The target is the toxin component of a GNAT family toxin-antitoxin system from Actinomycetes, or possibly one domain of it. The binder is a nanobody.

Target sequence: MADGSLLVWVCRDPESAGGIVGTVSLALARKPNGRHRADLIKLAVHRAARGRGLARALPATAEAAARASGVTLLMLDTATGSQAERVYLADGWTRYGIVPDYAADPGGSLEDCSFFYKQLTDASG

Starting nanobody: DVQLVESGGGLVQPGGSLRLSCAASESSFLGNQMAWYRQGPGEQRELVAVIFYGGFQAYADSVKGRFTISRDNAKNMVYLLMSNLRPEDTAVYYCNRHHFPPWGQGTQVTVSS

Modelled complex:
Amino acid sequence: MADGSLLVWVCRDPESAGGIVGTVSLALARKPNGRHRADLIKLAVHRAARGRGLARALPATAEAAARASGVTLLMLDTATGSQAERVYLADGWTRYGIVPDYAADPGGSLEDCSFFYKQLTDASG
Amino acid sequence: DVQLVESGGGLVQPGGSLRLSCAASESSFLGNQMAWYRQGPGEQRELVAVIFYGGFQAYADSVKGRFTISRDNAKNMVYLLMSNLRPEDTAVYYCNRHHFPPWGQGTQVTVSS
Repeated sequence: MADGSLLVWVCRDPESAGGIVGTVSLALARKPNGRHRADLIKLAVHRAARGRGLARALPATAEAAARASGVTLLMLDTATGSQAERVYLADGWTRYGIVPDYAADPGGSLEDCSFFYKQLTDASG
Repeated sequence: DVQLVESGGGLVQPGGSLRLSCAASESSFLGNQMAWYRQGPGEQRELVAVIFYGGFQAYADSVKGRFTISRDNAKNMVYLLMSNLRPEDTAVYYCNRHHFPPWGQGTQVTVSS
């Protein structure tokens, strides 16, 4: 936060008295040779706001912020087989690996995660 | 082609308020998300607020609670209401429709005592 290595966006729904309904963050690489890349993390959509396009809109927000700040490579991981994985495959992300038993779900069960990258090229600009 | 013109900047004391405006030159906001960015001296451009077609608003944590984005589709206008301004908010502010170049000239906000 203070050094600019973590950028956080909070999404509000004006119809719910401006209540928070989602978040997304970018973790910027701190090493000099990695300043062109960032990890998209902490994507969350409140259950009451699901089905309203935020699962696509919030990653798009992080991507736009990354482009504006000079990032050219985004990285993320998500549970293998999840709806989020299907969204990322459809939105131009490239899966480069699956790591078994990578993360625990809330119940403590281990699950596989798929790892993705997206190159942020803007040759039109 | 839609051209966006930012205005409403100025010099303000810490704790003050400003309302920035973004006027579209054409009558259509078809299928767009609208955003405000800022760029301080020597800084990269930072996305500070987004308003989505469905009405959701996203804010950078650094401005959450102090800035409000809104839009008036009938007037082809987007606004950024900034309150409780701090010296760190000093920047040129830009409005953008698709998060891509070209950028407008922006409007300068200077917060100083």

The site combines a target strand (Val8 to Arg12), the loop after it and a neighbouring alanine-rich helix (Leu54 to Ser69). Residues are numbered sequentially along each chain, not by an antibody scheme. All structures and outcomes here are predictions, not experimental results. Each design is made from and compared with the reference, the best design so far.

## Design 1

Together, F52E, F56I and P101H are predicted to diminish binding greatly, and no reliable complex emerges. In the reference, CDR2's Phe52 rests on target Ala57, while Phe56 lies against target Cys11, Asp13, Val21, Arg52 and Leu54. CDR3's Pro101 has no steady partner. A charge beside the alanine could be costly, but the mutations cannot be separated.

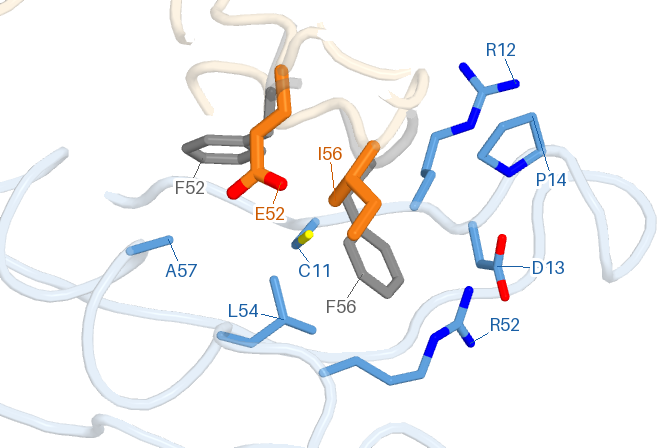
F56I and F52E, overlaid on the reference pose near target Cys11, Leu54 and Ala57, with old side chains gray, new ones orange and target residues blue. Each close-up shows one of several predicted models, with close polar atoms joined by dashes; only those that persist from model to model count as bonds in the text.

## Design 2

The predicted effect of G55E in CDR2 is negative. Both glycine and glutamate only graze target Pro14, and framework Leu47 gains contact with target Trp9. These contacts do not explain the loss; the loop may need glycine's flexibility.

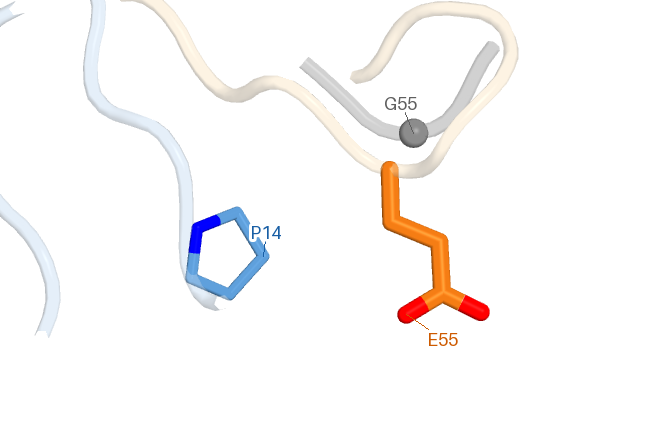
G55E beside target Pro14.

## Design 3

P101T is predicted to boost binding, and becomes the reference. Neither residue touches the target steadily, and binder Phe100 loses contact with target Arg67, so the contacts leave the gain unexplained. Removing proline may let CDR3 settle differently.

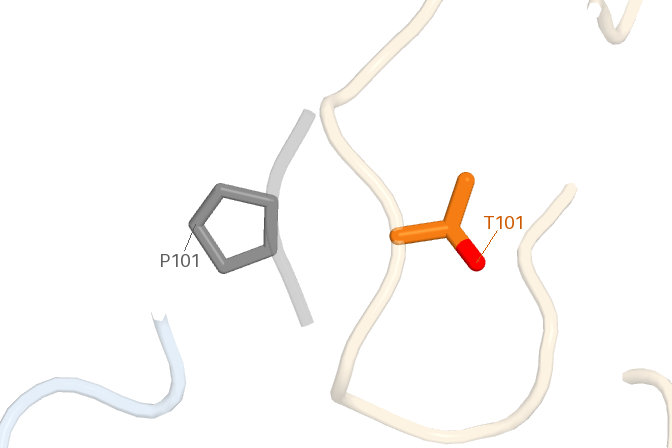
P101T, with the old binder overlaid on the new pose and no target residue close enough to draw.

## Design 4

With F52T and Q57E, the modelled interaction gets much weaker, leaving no dependable pose. Binder Gln57 hydrogen-bonds to target Arg12 backbone to backbone, which glutamate could also do. Suspicion therefore leans toward Thr52, perhaps too short and polar to cover target Ala57.

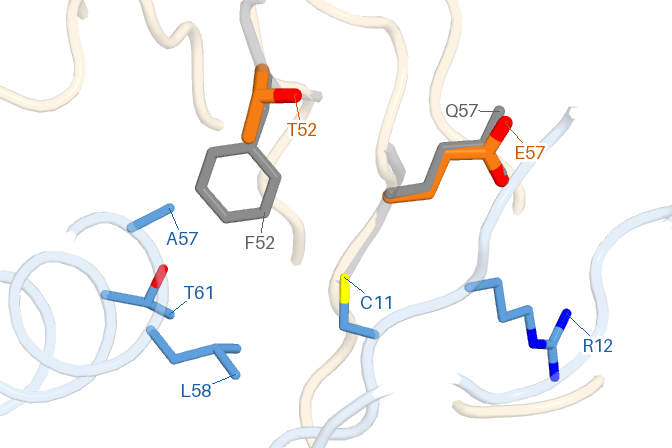
Q57E and F52T near target Arg12, Ala57 and Thr61.

## Design 5

Pairing Q57E with H99N is predicted to be harmless but brings no gain, so neither is kept. Glu57 retains the backbone bond, adds a salt bridge to target Arg12 and touches target Pro14. In CDR3, Asn99 trades histidine's contact with target Ala64 for a hydrogen bond to target Arg67. Exposed polar pairs may barely repay the cost of displacing water.

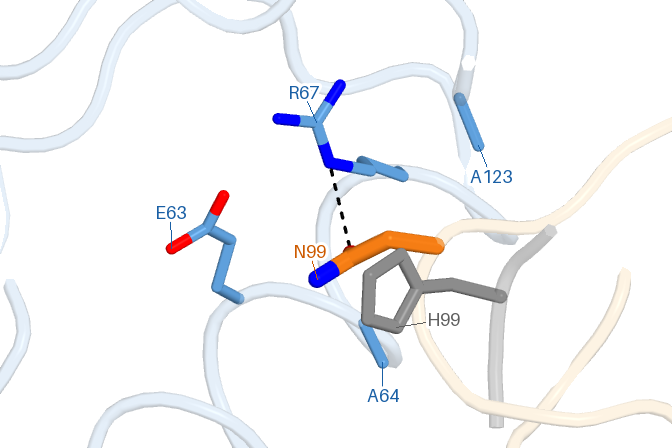
H99N near target Ala64 and Arg67.

## Design 6

Q57Y is predicted to be harmful. Tyrosine keeps the backbone bond and leans on target Arg12 and Pro14. However, binder Leu47 and Tyr59 lose their backbone hydrogen bonds to target Trp9 and Val10, respectively. The ring may pull the binder out of alignment with the strand.

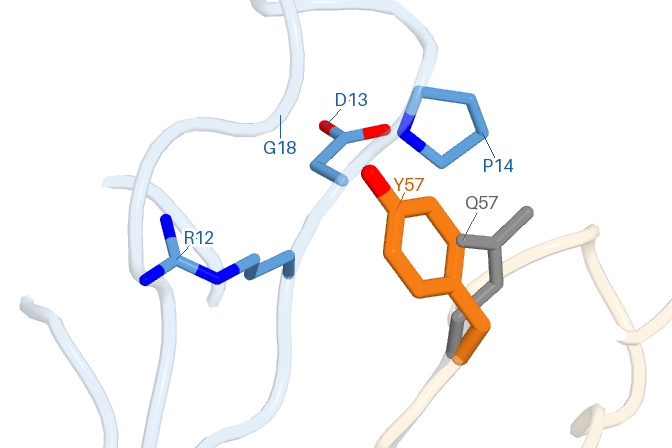
Q57Y near target Arg12 and Pro14.

## Design 7

The modelled interaction gets stronger with A58I, H98L and H99N, and this becomes the reference. Where binder Ala58 reached only target Cys11, isoleucine also meets target Trp9, Leu58 and Thr61, apparently filling a hydrophobic space between strand and helix. Leu98 lies on target Ala60 and Ala64, where histidine touched Thr61 and Ala64. Asn99 keeps contact with target Ala64 and hydrogen-bonds to target Arg67. Better nonpolar packing is a plausible cause, though no mutation is isolated.

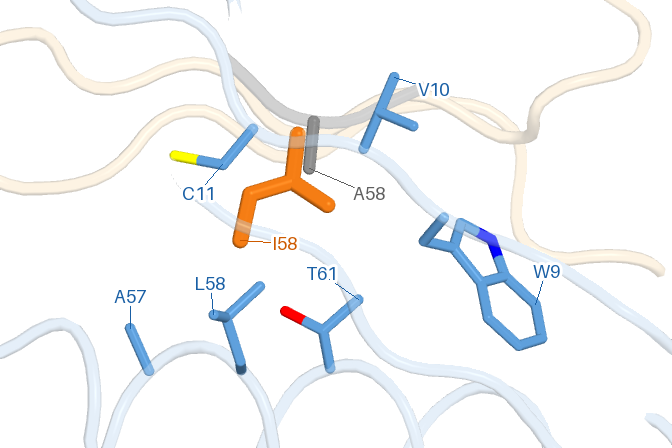
A58I among target Trp9, Cys11, Leu58 and Thr61.

## Design 8

F56R with T101S has a strongly negative predicted effect, and the complex cannot be placed with confidence. Arginine brings a positive charge to Phe56's partly hydrophobic patch, near target Arg52. Serine could in principle preserve the hydrogen bond that Thr101 now makes to the backbone of target Ala123, so arginine seems the likelier problem.

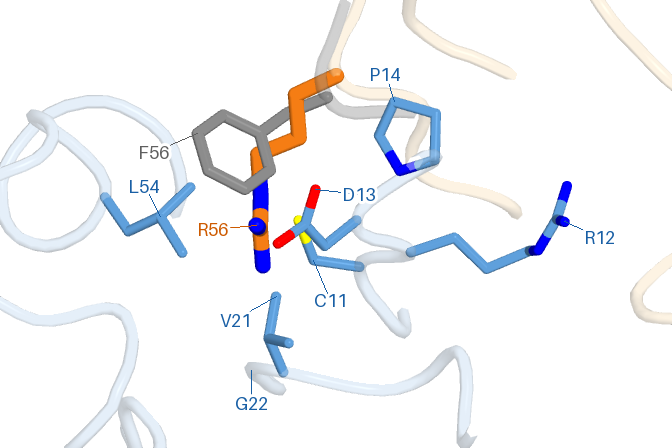
F56R, overlaid on the reference pose near target Cys11, Val21 and Leu54.

## Design 9

Combining F56H, I58W and N99E is predicted to be very harmful. Without a trustworthy pose, the causes are conjecture. Histidine makes binder position 56 more polar, tryptophan may overfill Ile58's space, and glutamate replaces the asparagine bonded to target Arg67.

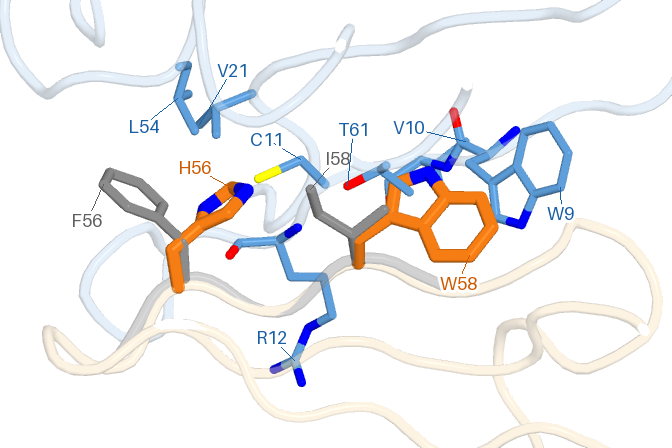
I58W and F56H, overlaid on the reference pose near target Trp9, Cys11 and Leu54.

## Design 10

Q57E alone leaves predicted binding essentially unchanged and is not kept. The backbone bond to target Arg12 persists, but glutamine's additional hydrogen bond to it disappears and no salt bridge forms. Framework Gln44 gains a bond to the backbone of target Ser69. This tolerance further implicates F52T in design 4, although the reference has since changed.

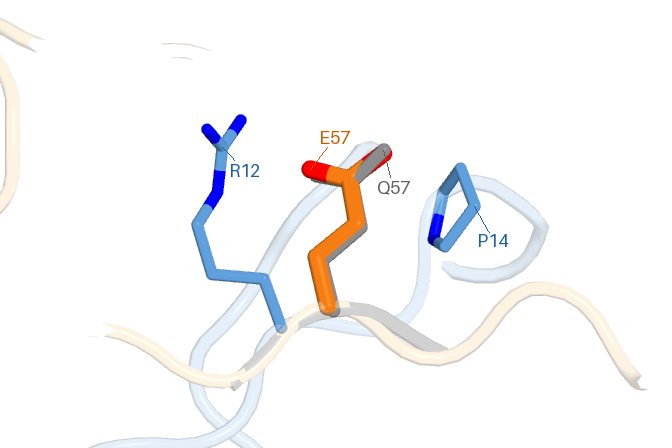
Q57E near target Arg12 and Pro14.

## Design 11

I58F is predicted to diminish binding sharply, with no credible pose remaining. Phenylalanine is hydrophobic too, so shape is the probable cause: the space bounded by target Trp9, Cys11, Leu58 and Thr61 seems too tight for a rigid ring. Tryptophan may have met the same limit in design 9.

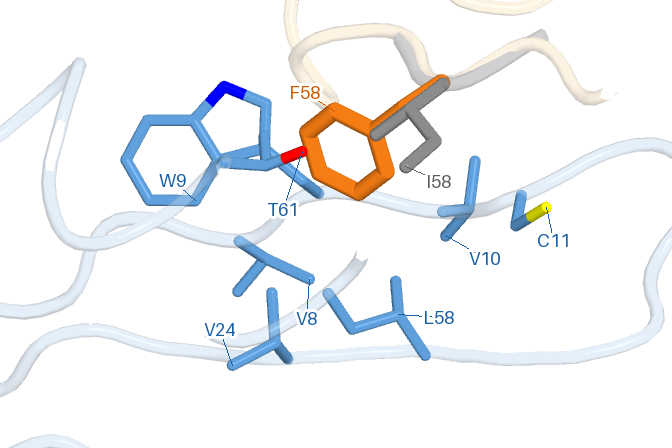
I58F, overlaid on the reference pose near target Trp9, Cys11, Leu58 and Thr61.

## Design 12

For F56I alone, the predicted effect is neutral, and the reference stands. Of phenylalanine's partners, isoleucine retains only target Leu54, and binder Gln57 loses its backbone bond to target Arg12. The contacts do not explain why this costs so little, though a nonpolar group on Leu54 may suffice. F52E or P101H now looks more responsible for design 1.

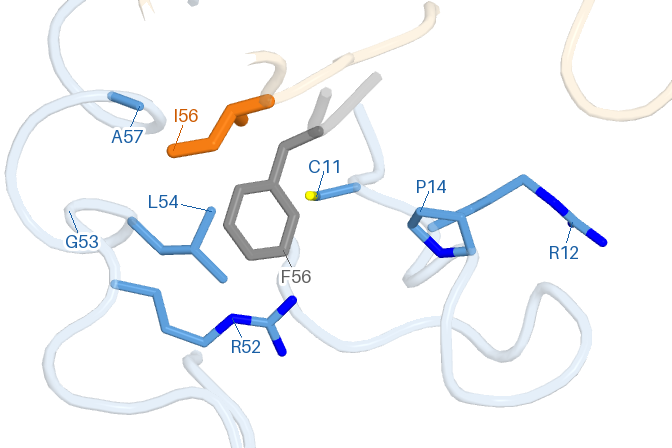
F56I near target Cys11, Arg52 and Leu54.

## Design 13

Q33N with F52L is predicted to be helpful, and both enter the reference. CDR1 position 33 has no steady target contact before or after, and Leu52 covers target Ala57 as phenylalanine did. Elsewhere, binder Gln57 touches target Pro14, while binder Gln44 and Asn99 gain hydrogen bonds to the backbones of target Ser69 and Ala60, respectively. The smaller side chains may let the binder seat better, but neither can be credited alone.

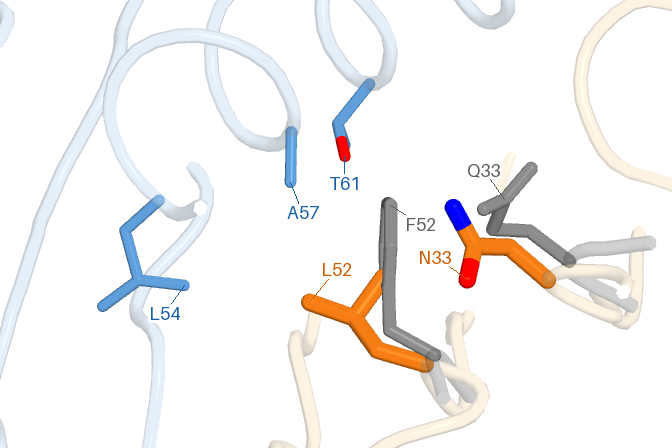
F52L and Q33N near target Leu54, Ala57 and Thr61.

## Design 14

F56H, Q57I and T101N make the modelled interaction far weaker, and no convincing complex forms. Histidine again replaces the phenylalanine on target Leu54, and branched isoleucine could disturb the backbone pairing with target Arg12. Thr101 only brushes target Ala123 and Ser124, so the CDR2 mutations are the stronger suspects.

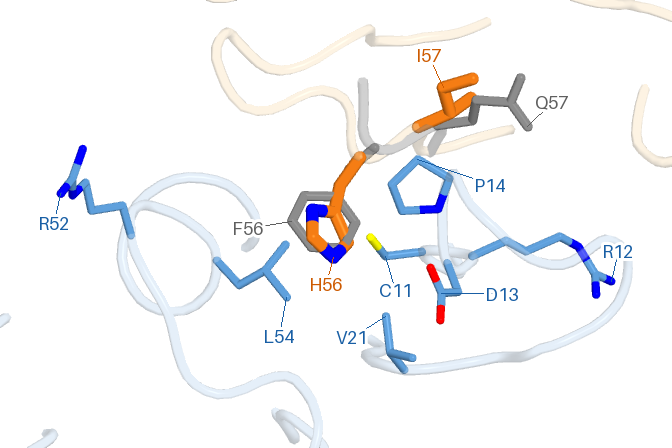
F56H and Q57I near target Arg12, Pro14 and Leu54.

## Design 15

F56L with T101M makes little predicted difference, and neither is carried forward. Leucine loses target Val21 but keeps Cys11, Asp13, Arg52 and Leu54, again suggesting that an aromatic ring is optional here. Met101 reaches target Arg67, to no evident benefit.

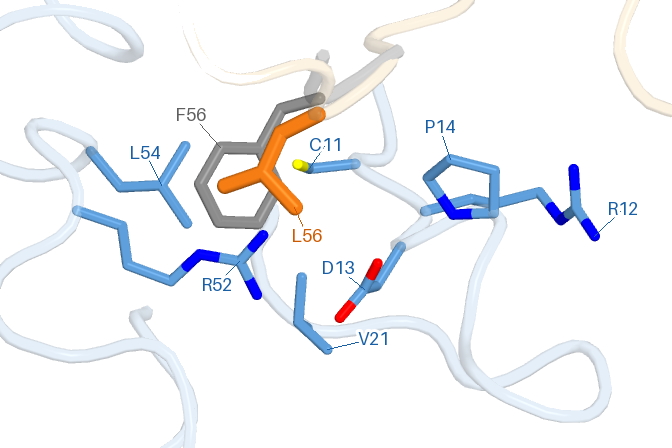
F56L near target Cys11, Val21 and Leu54.

## Design 16

The predicted effect of F56L, I58T and Y59S is strongly negative. Leu56 makes the same contacts as in design 15, which points to the other mutations. Thr58 touches target Val10 and Cys11, giving up Trp9, Leu58 and Thr61. Ser59 keeps the backbone bond to target Val10 but loses tyrosine's contact with target Arg12, and binder Leu47 loses its bond to target Trp9. These smaller polar residues probably leave the strand poorly supported.

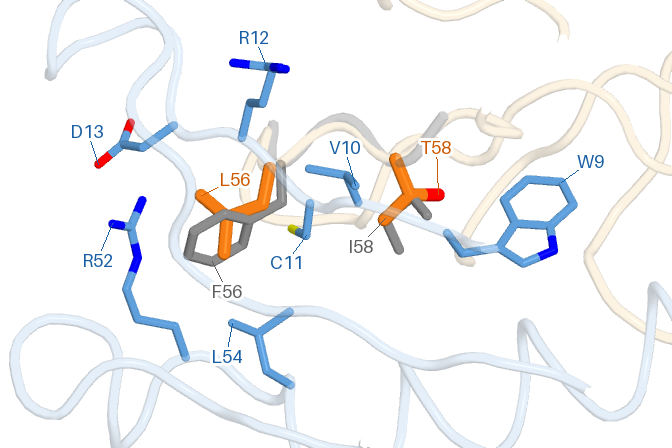
F56L and I58T near target Trp9, Val10, Cys11 and Leu54.

## What the predictions favor

The best design is design 13, carrying Q33N, F52L, A58I, H98L, H99N and P101T. It is predicted to bind far better than the start, with a confidently modelled interface.

Final nanobody: DVQLVESGGGLVQPGGSLRLSCAASESSFLGNNMAWYRQGPGEQRELVAVILYGGFQIYADSVKGRFTISRDNAKNMVYLLMSNLRPEDTAVYYCNRLNFTPWGQGTQVTVSS

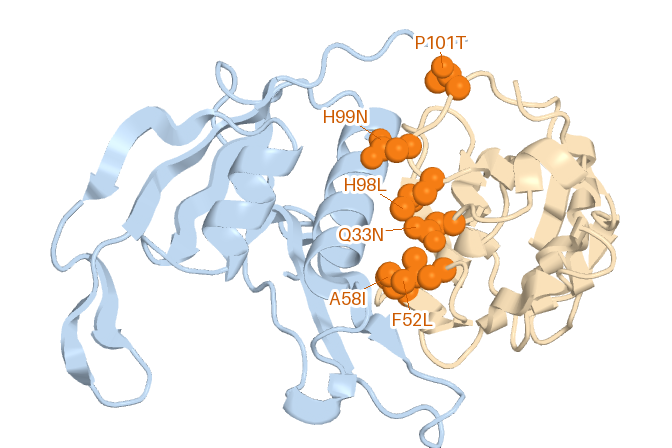
The final complex, with the target pale blue, the binder pale orange and side chains that differ from the start as orange spheres.

Along the target strand, the predictions favor preserving the backbone hydrogen bonds from binder Asp61, Leu47, Tyr59 and Gln57 to target Val8, Trp9, Val10 and Arg12, respectively. Between strand and helix, they favor isoleucine at binder position 58, with nonpolar residues at 52 (leucine) and 56 (phenylalanine, leucine or isoleucine). On the target helix, the favored design places Leu98 over Ala60, Thr61 and Ala64, and Asn99 within bonding reach of Arg67. Framework Tyr37 and Arg45 cover target Ala68. At binder position 101, threonine is preferred to proline.

The predictions disfavor an aromatic ring at binder position 58, tyrosine at 57 and glutamate in place of Gly55, while glutamate at 57 offers no gain. Polar or charged residues at 52, 56 and 58, and serine at 59, also look best avoided, although that evidence comes only from combined mutations.